# Fitting a minibinder to threonylcarbamoyl-AMP synthase

How does a small protein hold on to a surface that is oily in some places and charged in others? The site on this gammaproteobacterial threonylcarbamoyl-AMP synthase offers a strand with backbone groups available for hydrogen bonding, an acidic helix, and another helix displaying leucine and methionine. A binder has to replace the water it displaces from each with something chemically suitable.

The target sequence: MTVVITPSAPEEYEDISDAIVKGKIIAYPTESVFGIGCDPENEQSINKIIEIKNRGKQKGLIIIADEVKKLSKFIHKDYLDLFIKKSDIESKPTTWIVPSSKHVLNLVQGENSSVALRITQHPIASRICKYSNKAIISTSANISNKTPAKNSNEILMQFGEEIDIIVDGRVGDSIKPTQIVDLITNKVIRES

The starting binder, 92 residues long: MKEPVRIRVVFAFRIGGKIPVIFIKNIRASSLEEAEEEVDEFQESLEKKFKKKGKVPKPLGKYLVEFSPKNPKEAFELAKKAMEKLVKKLKK

Predicted complex (target, then binder):
């Protein structure tokens, strides 16, 4: 059964955190659209997200956190300092494609053993990470080629009861998705 | 110094004529009467927000659980029991 939580106090964030630890699937607001997420180290939950989004194959999973410290375990050790430096300098919200560590599940890995990472400053998404003391999976909240959801009602309409928890809140002010940049080459894969 | 009244509200609604949904919110008010007013306002906001093609969400029930920040697990267990009662009503 789907539960909608409107977070305003620590108690709601603790409830959301407990659900993530138990492998639940959450929908939550991000910079431009809602994302679907779970614990990035829970393979069963990640498989369920992939099934929900496309009833089959789906790419575009990223790992987000409120701070670099929570992302560091997913980054190949030789590139952690480069990630810190480039993310500190970059003024735009950015999803970085970085060399992955051995801690990144195959379901999350991209081409050439890479992983997509973002530091989020969205007040709700960042608090979810803070209270769970974890990074979380994020992927746009849409089935296949449908428009990503921008509010809790659109989550309910598009996904029905397939989401365990909907974190009710406003998406950020970004009109477009974050840019995607390769950490090593600086190639802009997607412009914002 | 008085502590505020802390209530966890659990609503059950049927959305779009088919989807049963549980809504949970914590309310912090200076009195029980003020908390009940906020519950009513929250319910009205949900009915407006989740209206679809002129169909207002159908309320299936609500439950209020008073809790203390010193015993949040006790309040959580009470809310869980209230949700279980609501789920039983939805299955009937």
């Amino acid at each position: 059964m789907t539960v909608v939580i409107t977070p305003s106090a620590p108690e709601e964030y603790e409830d959301i955190s407990d659900a993530i630890v138990k492998g639940k699937i959450i929908a939550y607001p991000t910079e431009s659209v809602f994302g679907i997420g779970c614990d990035p180290e829970n393979e069963q939950s990640i498989n369920k997200i992939i099934e929900i989004k496309n009833r089959g194959k789906q790419k575009g999973l990223i790992i987000i956190a409120d701070e670099v410290k929570k992302l560091s375990k997913f980054i190949h050790k030789d590139y952690l300092d480069l990630f810190i430096k480039k993310s500190d300098i970059e003024s735009k919200p950015t999803t970085w494609i970085v060399p992955s560590s051995k801690h990144v599940l195959n379901l999350v890995q991209g081409e050439n053993s890479s992983v997509a990472l973002r530091i989020t400053q969205h007040p709700i998404a960042s608090r979810i990470c803070k209270y769970s003391n974890k990074a979380i999976i994020s992927t746009s909240a849409n089935i296949s080629n449908k428009t990503p959801a921008k509010n809790s009602n659109e989550i309910l309409m598009q996904f029905g009861e397939e989401i365990d928890i909907i974190v009710d809140g406003r998406v950020g002010d970004s009109i477009k998705p974050t840019q995607i940049v390769d950490l090593i080459t600086n190639k802009v894969i997607r412009e914002s | 110094m008085k502590e505020p009244v802390r209530i966890r509200v659990v609503f059950a609604f049927r959305i779009g004529g088919k989807i049963p949904v549980i809504f949970i919110k914590n309310i912090r008010a200076s009195s029980l009467e003020e908390a009940e007013e906020e519950v009513d306002e929250f319910q009205e906001s949900l009915e407006k927000k989740f209206k679809k093609k002129g169909k207002v969400p159908k309320p299936l029930g609500k439950y209020l659980v008073e809790f203390s920040p010193k015993n949040p697990k006790e309040a959580f267990e009470l809310a869980k029991k209230a949700m279980e009662k609501l789920v039983k009503k939805l299955k009937k």

All structures and binding outcomes here are computed from predicted complexes, and none is measured.

At the start, the binder's second strand pairs with target Thr2, Val4 and Thr6 through backbone hydrogen bonds. Each variant is made from, and compared with, the best design so far, called the current lead. Edits always refer to binder residues.

## N26K

Is predicted binding enhanced by N26K? No, it is greatly diminished. Binder Asn26, on the second strand, lies against target Glu12 and hydrogen-bonds to it. Lysine might seem a natural partner for glutamate, but the variant cannot be placed reliably on the target. Perhaps a long, flexible side chain cannot reproduce that close-range bonding.

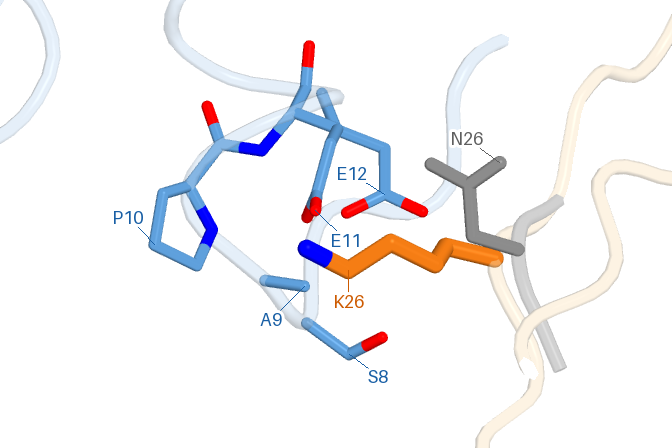
N26K laid onto the earlier design's pose near target Glu11 and Glu12, with the old side chain gray, the new one orange and target residues blue. Each close-up shows one of several predicted models, with close polar atoms joined by dashes; the discussion ignores those that don't recur across predictions.

## K52Y

Would you regret ordering K52Y? No, it is predicted to improve binding. Binder loop residue 52 rests against target Met157 before and after, and neighbouring Lys51 gains a backbone hydrogen bond to target Asn153. An aromatic ring probably covers methionine better than a charged, mobile chain does. K52Y joins the current lead.

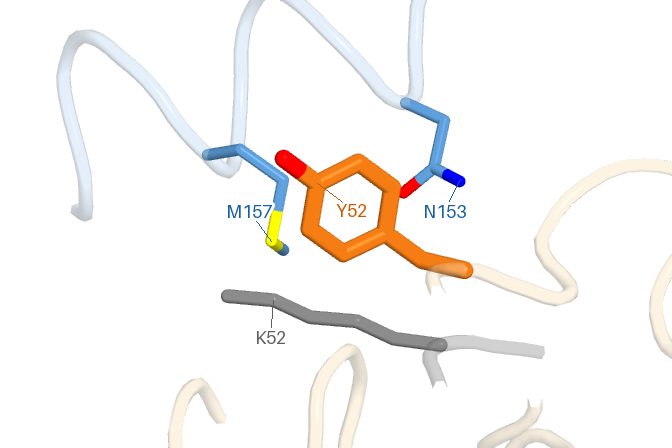
K52Y with target Asn153 and Met157.

## F23H

Where does F23H belong: stronger binder, weaker binder or no change? It is predicted to be much weaker. Phe23, on the binder's pairing strand, sits against target Val4, and with histidine no dependable arrangement of the complex emerges. A smaller, polar ring is likely a poor cover for valine.

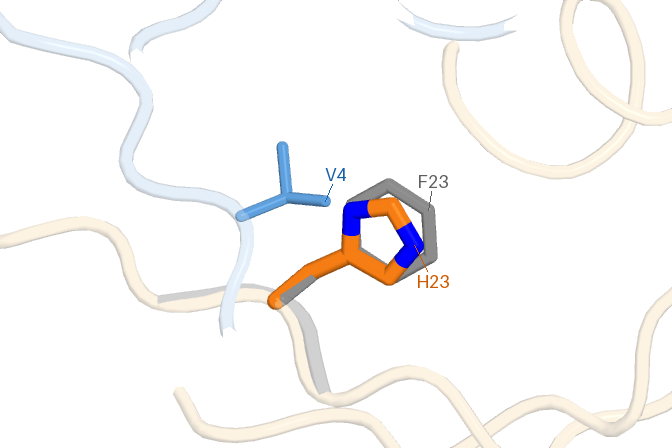
F23H with target Val4.

## F50Q

True or false: F50Q would outperform the current lead? False, it is predicted to underperform. Phe50, in the binder's first helix, spans target Ser152, Asn153 and Leu156. Glutamine only grazes the last two, and the Lys51 hydrogen bond disappears, although binder Pro20 gains contact with target Met1. The ring's broad face seems to matter.

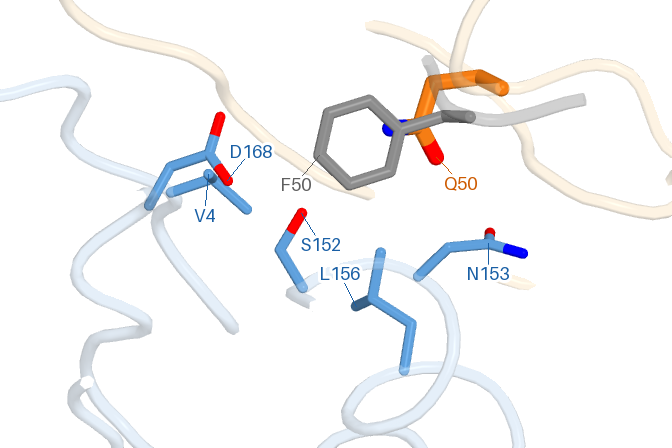
F50Q with target Ser152, Asn153 and Leu156.

## I19A and F50L

Do I19A and F50L together enhance predicted binding? No, they diminish it. Leu50 is hydrophobic, yet it merely brushes target Asn153 and Leu156. On the binder's second strand, Ala19 gives up isoleucine's contact with Leu156 and instead meets target Glu161, making a backbone hydrogen bond.

Contacts shift widely: binder Lys73 gains a salt bridge to target Asp18, while binder Val21 trades target Val4 for Thr2 and the Lys51 bond is lost. Both edits remove bulk near Leu156, a plausible cost that cannot be assigned to either alone.

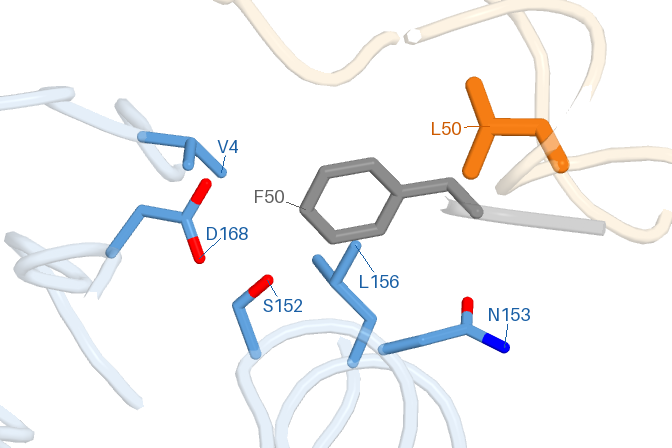
F50L with target Ser152, Asn153 and Leu156.

## I19L and F23Y

Is the pair I19L and F23Y a purchase you would regret? Probably, since predicted binding gets worse. Binder Leu19 keeps target Leu156 and adds Gly160 and Glu161, while Tyr23 still meets target Val4. However, binder Val21 loses Val4, and Phe50 loses target Ser152 and Asn153. Either the reshaped chain or the added hydroxyl could be unsettling its neighbours.

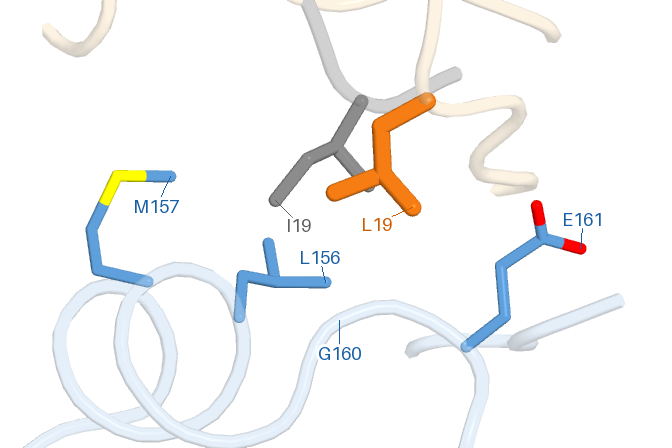
I19L with target Leu156, Gly160 and Glu161.

## I15L

Stronger, weaker or unchanged: which describes I15L? Predicted binding is unchanged. On the binder's first strand, leucine lies against target Leu156 as isoleucine does, suggesting that either hydrophobic shape serves. A salt bridge from binder Arg6 to target Glu11 drops out at no evident cost. The current lead keeps Ile15.

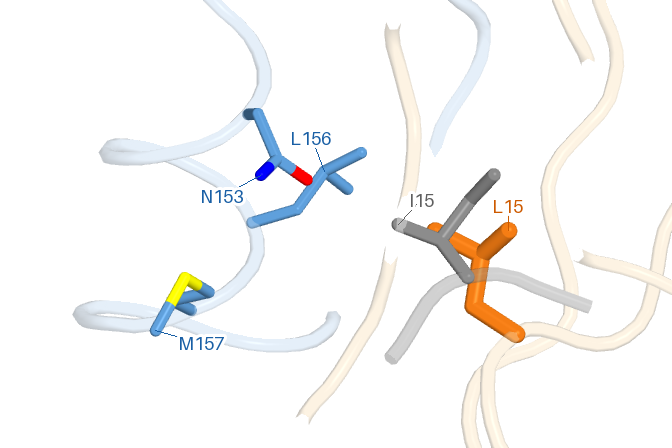
I15L with target Leu156 and nearby Asn153 and Met157.

## I15T

Is it true that I15T would beat the current lead? No, it is predicted to fall far behind. Where binder Ile15 meets target Leu156, threonine leaves the complex without a trustworthy placement. It branches like isoleucine but is shorter and carries a hydroxyl. Given that leucine is tolerated, hydrophobic reach is the likely requirement.

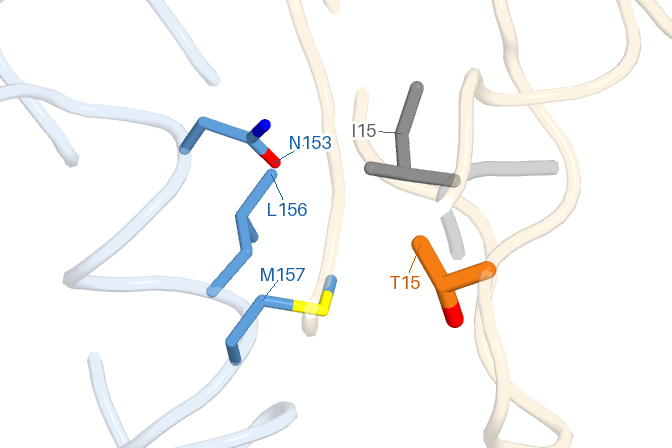
I15T laid onto the earlier design's pose, with target Asn153, Leu156 and Met157.

## V21L

Does V21L enhance predicted binding? No, it reduces it sharply. Val21, on the binder's pairing strand, bridges target Val4 and Leu156. Leucine keeps Leu156 but exchanges Val4 for Thr2, and binder Ile24 loses its backbone hydrogen bond to target Thr6. The larger side chain may wedge the paired strands out of alignment.

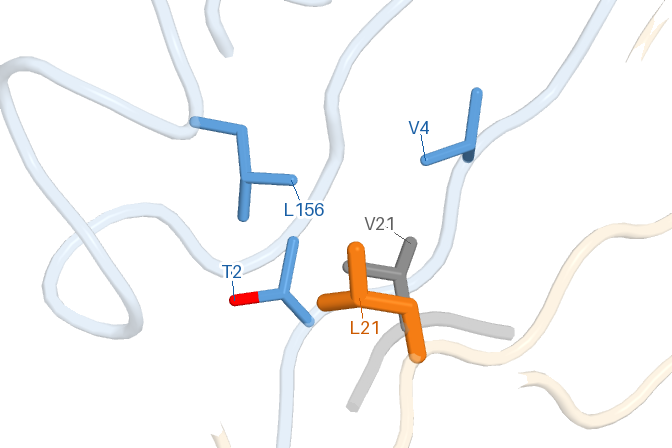
V21L with target Thr2, Val4 and Leu156.

## F23I

Would ordering F23I be a cause for regret? Probably, as modelled binding worsens. Isoleucine still touches target Val4, and binder Ile19 gains target Gly160. But binder Phe50, Lys51 and Tyr52 lose their respective contacts with target Ser152, Asn153 and Met157. Hydrophobicity alone appears insufficient: the phenyl ring's shape may help seat this neighbouring region.

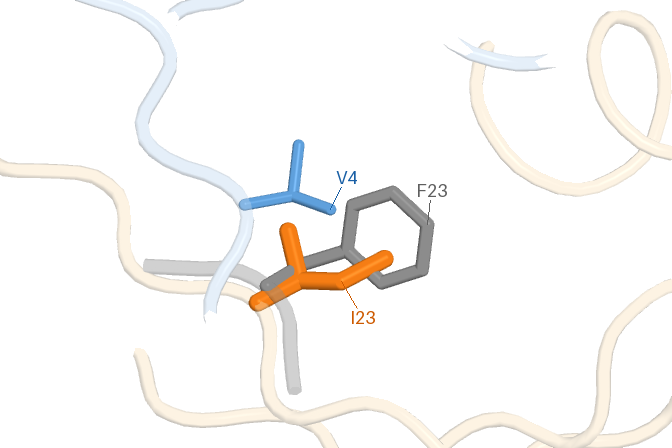
F23I with target Val4.

## P20A

Which bin fits P20A: stronger, weaker or no change? Weaker, and by a large predicted margin. Pro20, on the binder's second strand, only skims target Met1 and Glu161, and alanine actually adds a backbone hydrogen bond to Glu161. The contacts do not explain the drop. Proline's rigidity may hold the backbone in a useful shape.

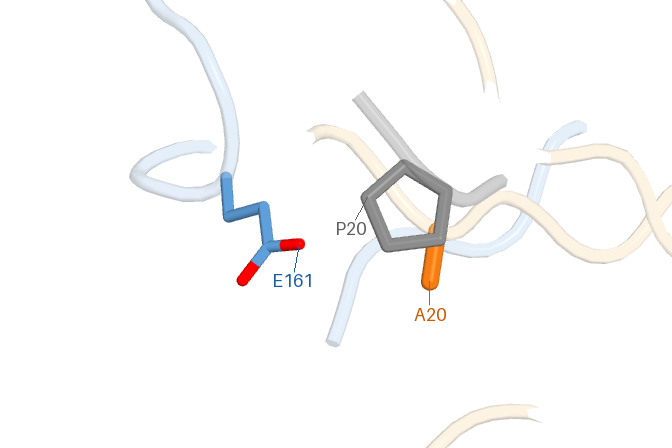
P20A with target Glu161.

## F76H

True or false: F76H would outdo the current lead? False, the two are predicted to tie. In the binder's second helix, phenylalanine and histidine alike make only glancing contact with target Asp15, so there is probably little to lose. The Lys51 hydrogen bond vanishes too, suggesting that it is not decisive alone. Phe76 stays.

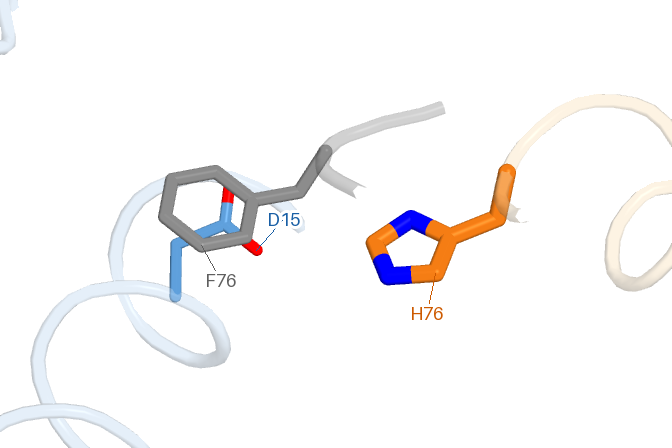
F76H with target Asp15, the old binder laid onto the new pose.

## R6K

Is predicted binding enhanced by R6K? No, it is essentially unaltered. Arg6, on the binder's first strand, forms a salt bridge with target Glu11, which lysine scarcely reaches. Charge pairs often contribute little when water competes for them, and that may apply here. The edit is not kept.

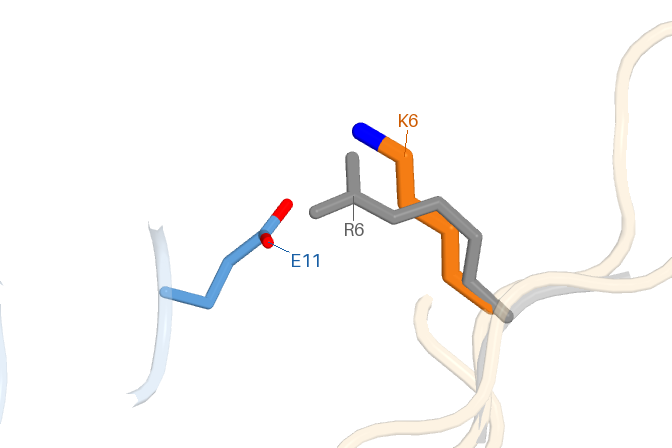
R6K with target Glu11.

## I24K

Might you regret ordering I24K? Not really, because predicted binding is unchanged. On the binder's pairing strand, lysine preserves isoleucine's contact with target Val3 and its backbone hydrogen bonds to Val4 and Thr6. It adds a salt bridge to target Asp15, while the Lys51 bond goes and binder Leu90 replaces Val87 against target Met1. Lysine's hydrocarbon stem apparently substitutes adequately, but the new charge brings no net gain. Ile24 stays.

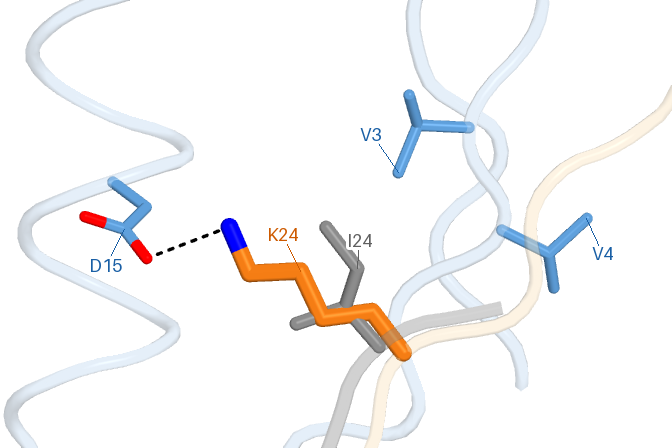
I24K with target Val3, Val4 and Asp15.

## I22L

Should I22L be filed under stronger, weaker or no change? It is a stronger binder in the prediction. Both side chains, on the binder's pairing strand, lie against target Met1 and Val3, with backbone hydrogen bonds to Thr2 and Val4. The only new contact is between binder Ile19 and target Gly160, so the contacts say little about why. Leucine may simply fit more comfortably. I22L joins K52Y in the current lead.

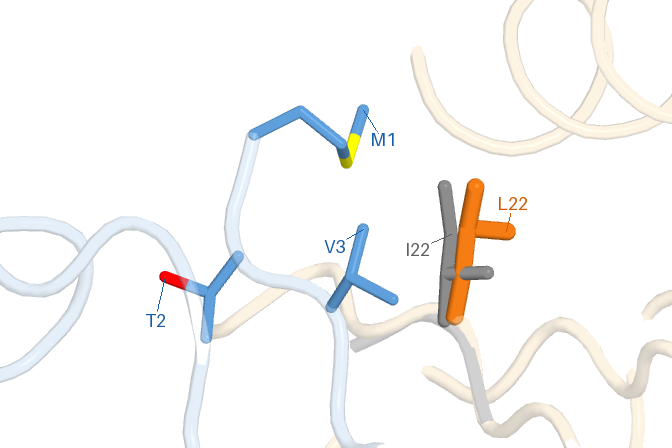
I22L with target Met1, Thr2 and Val3.

## L22F and F23L

Is it true that L22F with F23L would surpass the current lead? No, the pair is predicted to do far worse. Binder Phe22 retains target Met1 and the backbone pairing but loses Val3, which binder Met83 now touches. Leu23 still meets target Val4, yet binder Val21 loses Val4, and Ile19 loses target Leu156 and Gly160. Moving the ring one position along seems to disturb the strand's fit, though the two edits' effects cannot be separated.

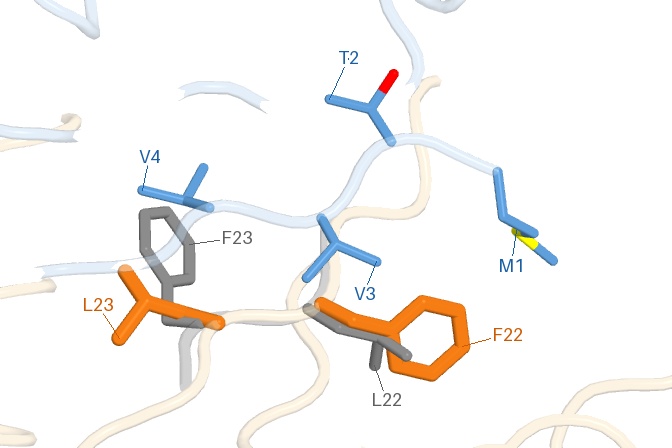
L22F and F23L with target Met1, Thr2, Val3 and Val4.

## R6K with Leu22 in place

Does R6K enhance predicted binding now that the current lead carries Leu22? No, it is again essentially unaltered. Binder Arg6's salt bridge to target Glu11 gives way to a lysine with no persistent target contact, reinforcing the inference that this pairing is dispensable. The edit is not carried forward.

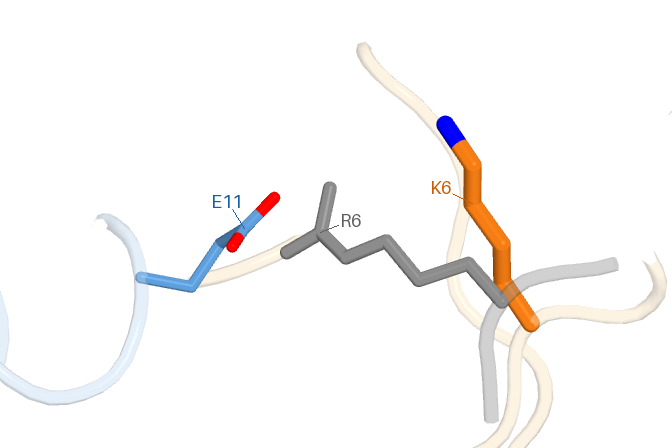
R6K with target Glu11.

## N26S and S68D

Would you be sorry to have ordered N26S with S68D? No, together they are predicted to improve binding. Binder Ser26 keeps asparagine's hydrogen bonding to target Glu12, drops a backbone bond to Ser8, and rests against Glu11 instead of Glu12. The salt bridge from binder Arg6 is lost. Binder loop residue 68 makes no lasting target contact as serine or aspartate.

A compact hydrogen-bonding residue may suit position 26, consistent with lysine's poor result. Still, Asp68 could act indirectly, so the credit belongs to the pair. Both edits enter the current lead.

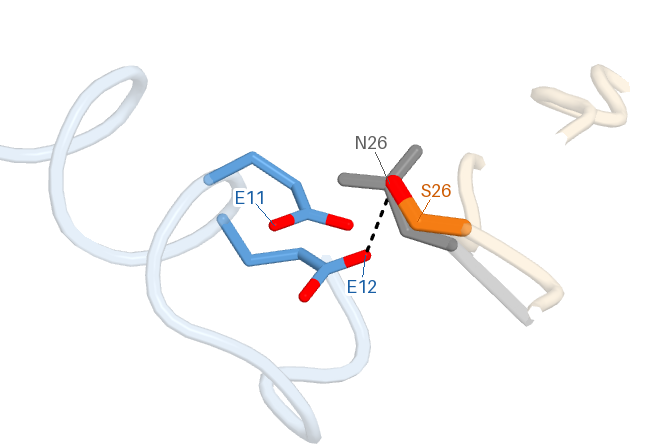
N26S with target Glu11 and Glu12.

## What this target wants

The best design overall carries I22L, N26S, K52Y and S68D. It is predicted to bind far better than the starting design, with a confidently modelled interface.

Its sequence: MKEPVRIRVVFAFRIGGKIPVLFIKSIRASSLEEAEEEVDEFQESLEKKFKYKGKVPKPLGKYLVEFDPKNPKEAFELAKKAMEKLVKKLKK

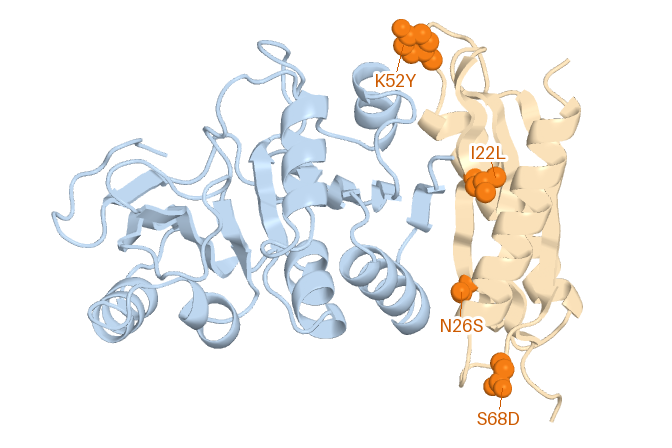
The final complex, with the target pale blue, the binder pale orange and side chains that differ from the start as orange spheres.

The predictions favor a binder strand whose residues 22 and 24 pair through their backbones with target Thr2, Val4 and Thr6. Along it they favor proline at 20, compact valine at 21 between target Val4 and Leu156, leucine at 22 over Met1 and Val3, and phenylalanine at 23 against Val4. Position 24 accepts isoleucine or lysine.

Around target Leu156 and Met157, they favor generous hydrophobic cover: isoleucine or leucine at binder position 15, phenylalanine at 50 and tyrosine at 52. Ile19 is worth retaining, although it is only ever changed in pairs. Beside target Glu11 and Glu12, they favor a short hydrogen-bonding residue at 26, with serine doing best in the company of Asp68.

The modelled results argue against polar replacements at 15, 23 and 50, extra bulk at 21, removing Pro20, and lysine at 26. Although the site is acidic, neither the salt bridge lost at position 6 nor the one gained at 24 shifts predicted binding appreciably, so the predictions favor attending first to strand pairing and a close hydrophobic fit.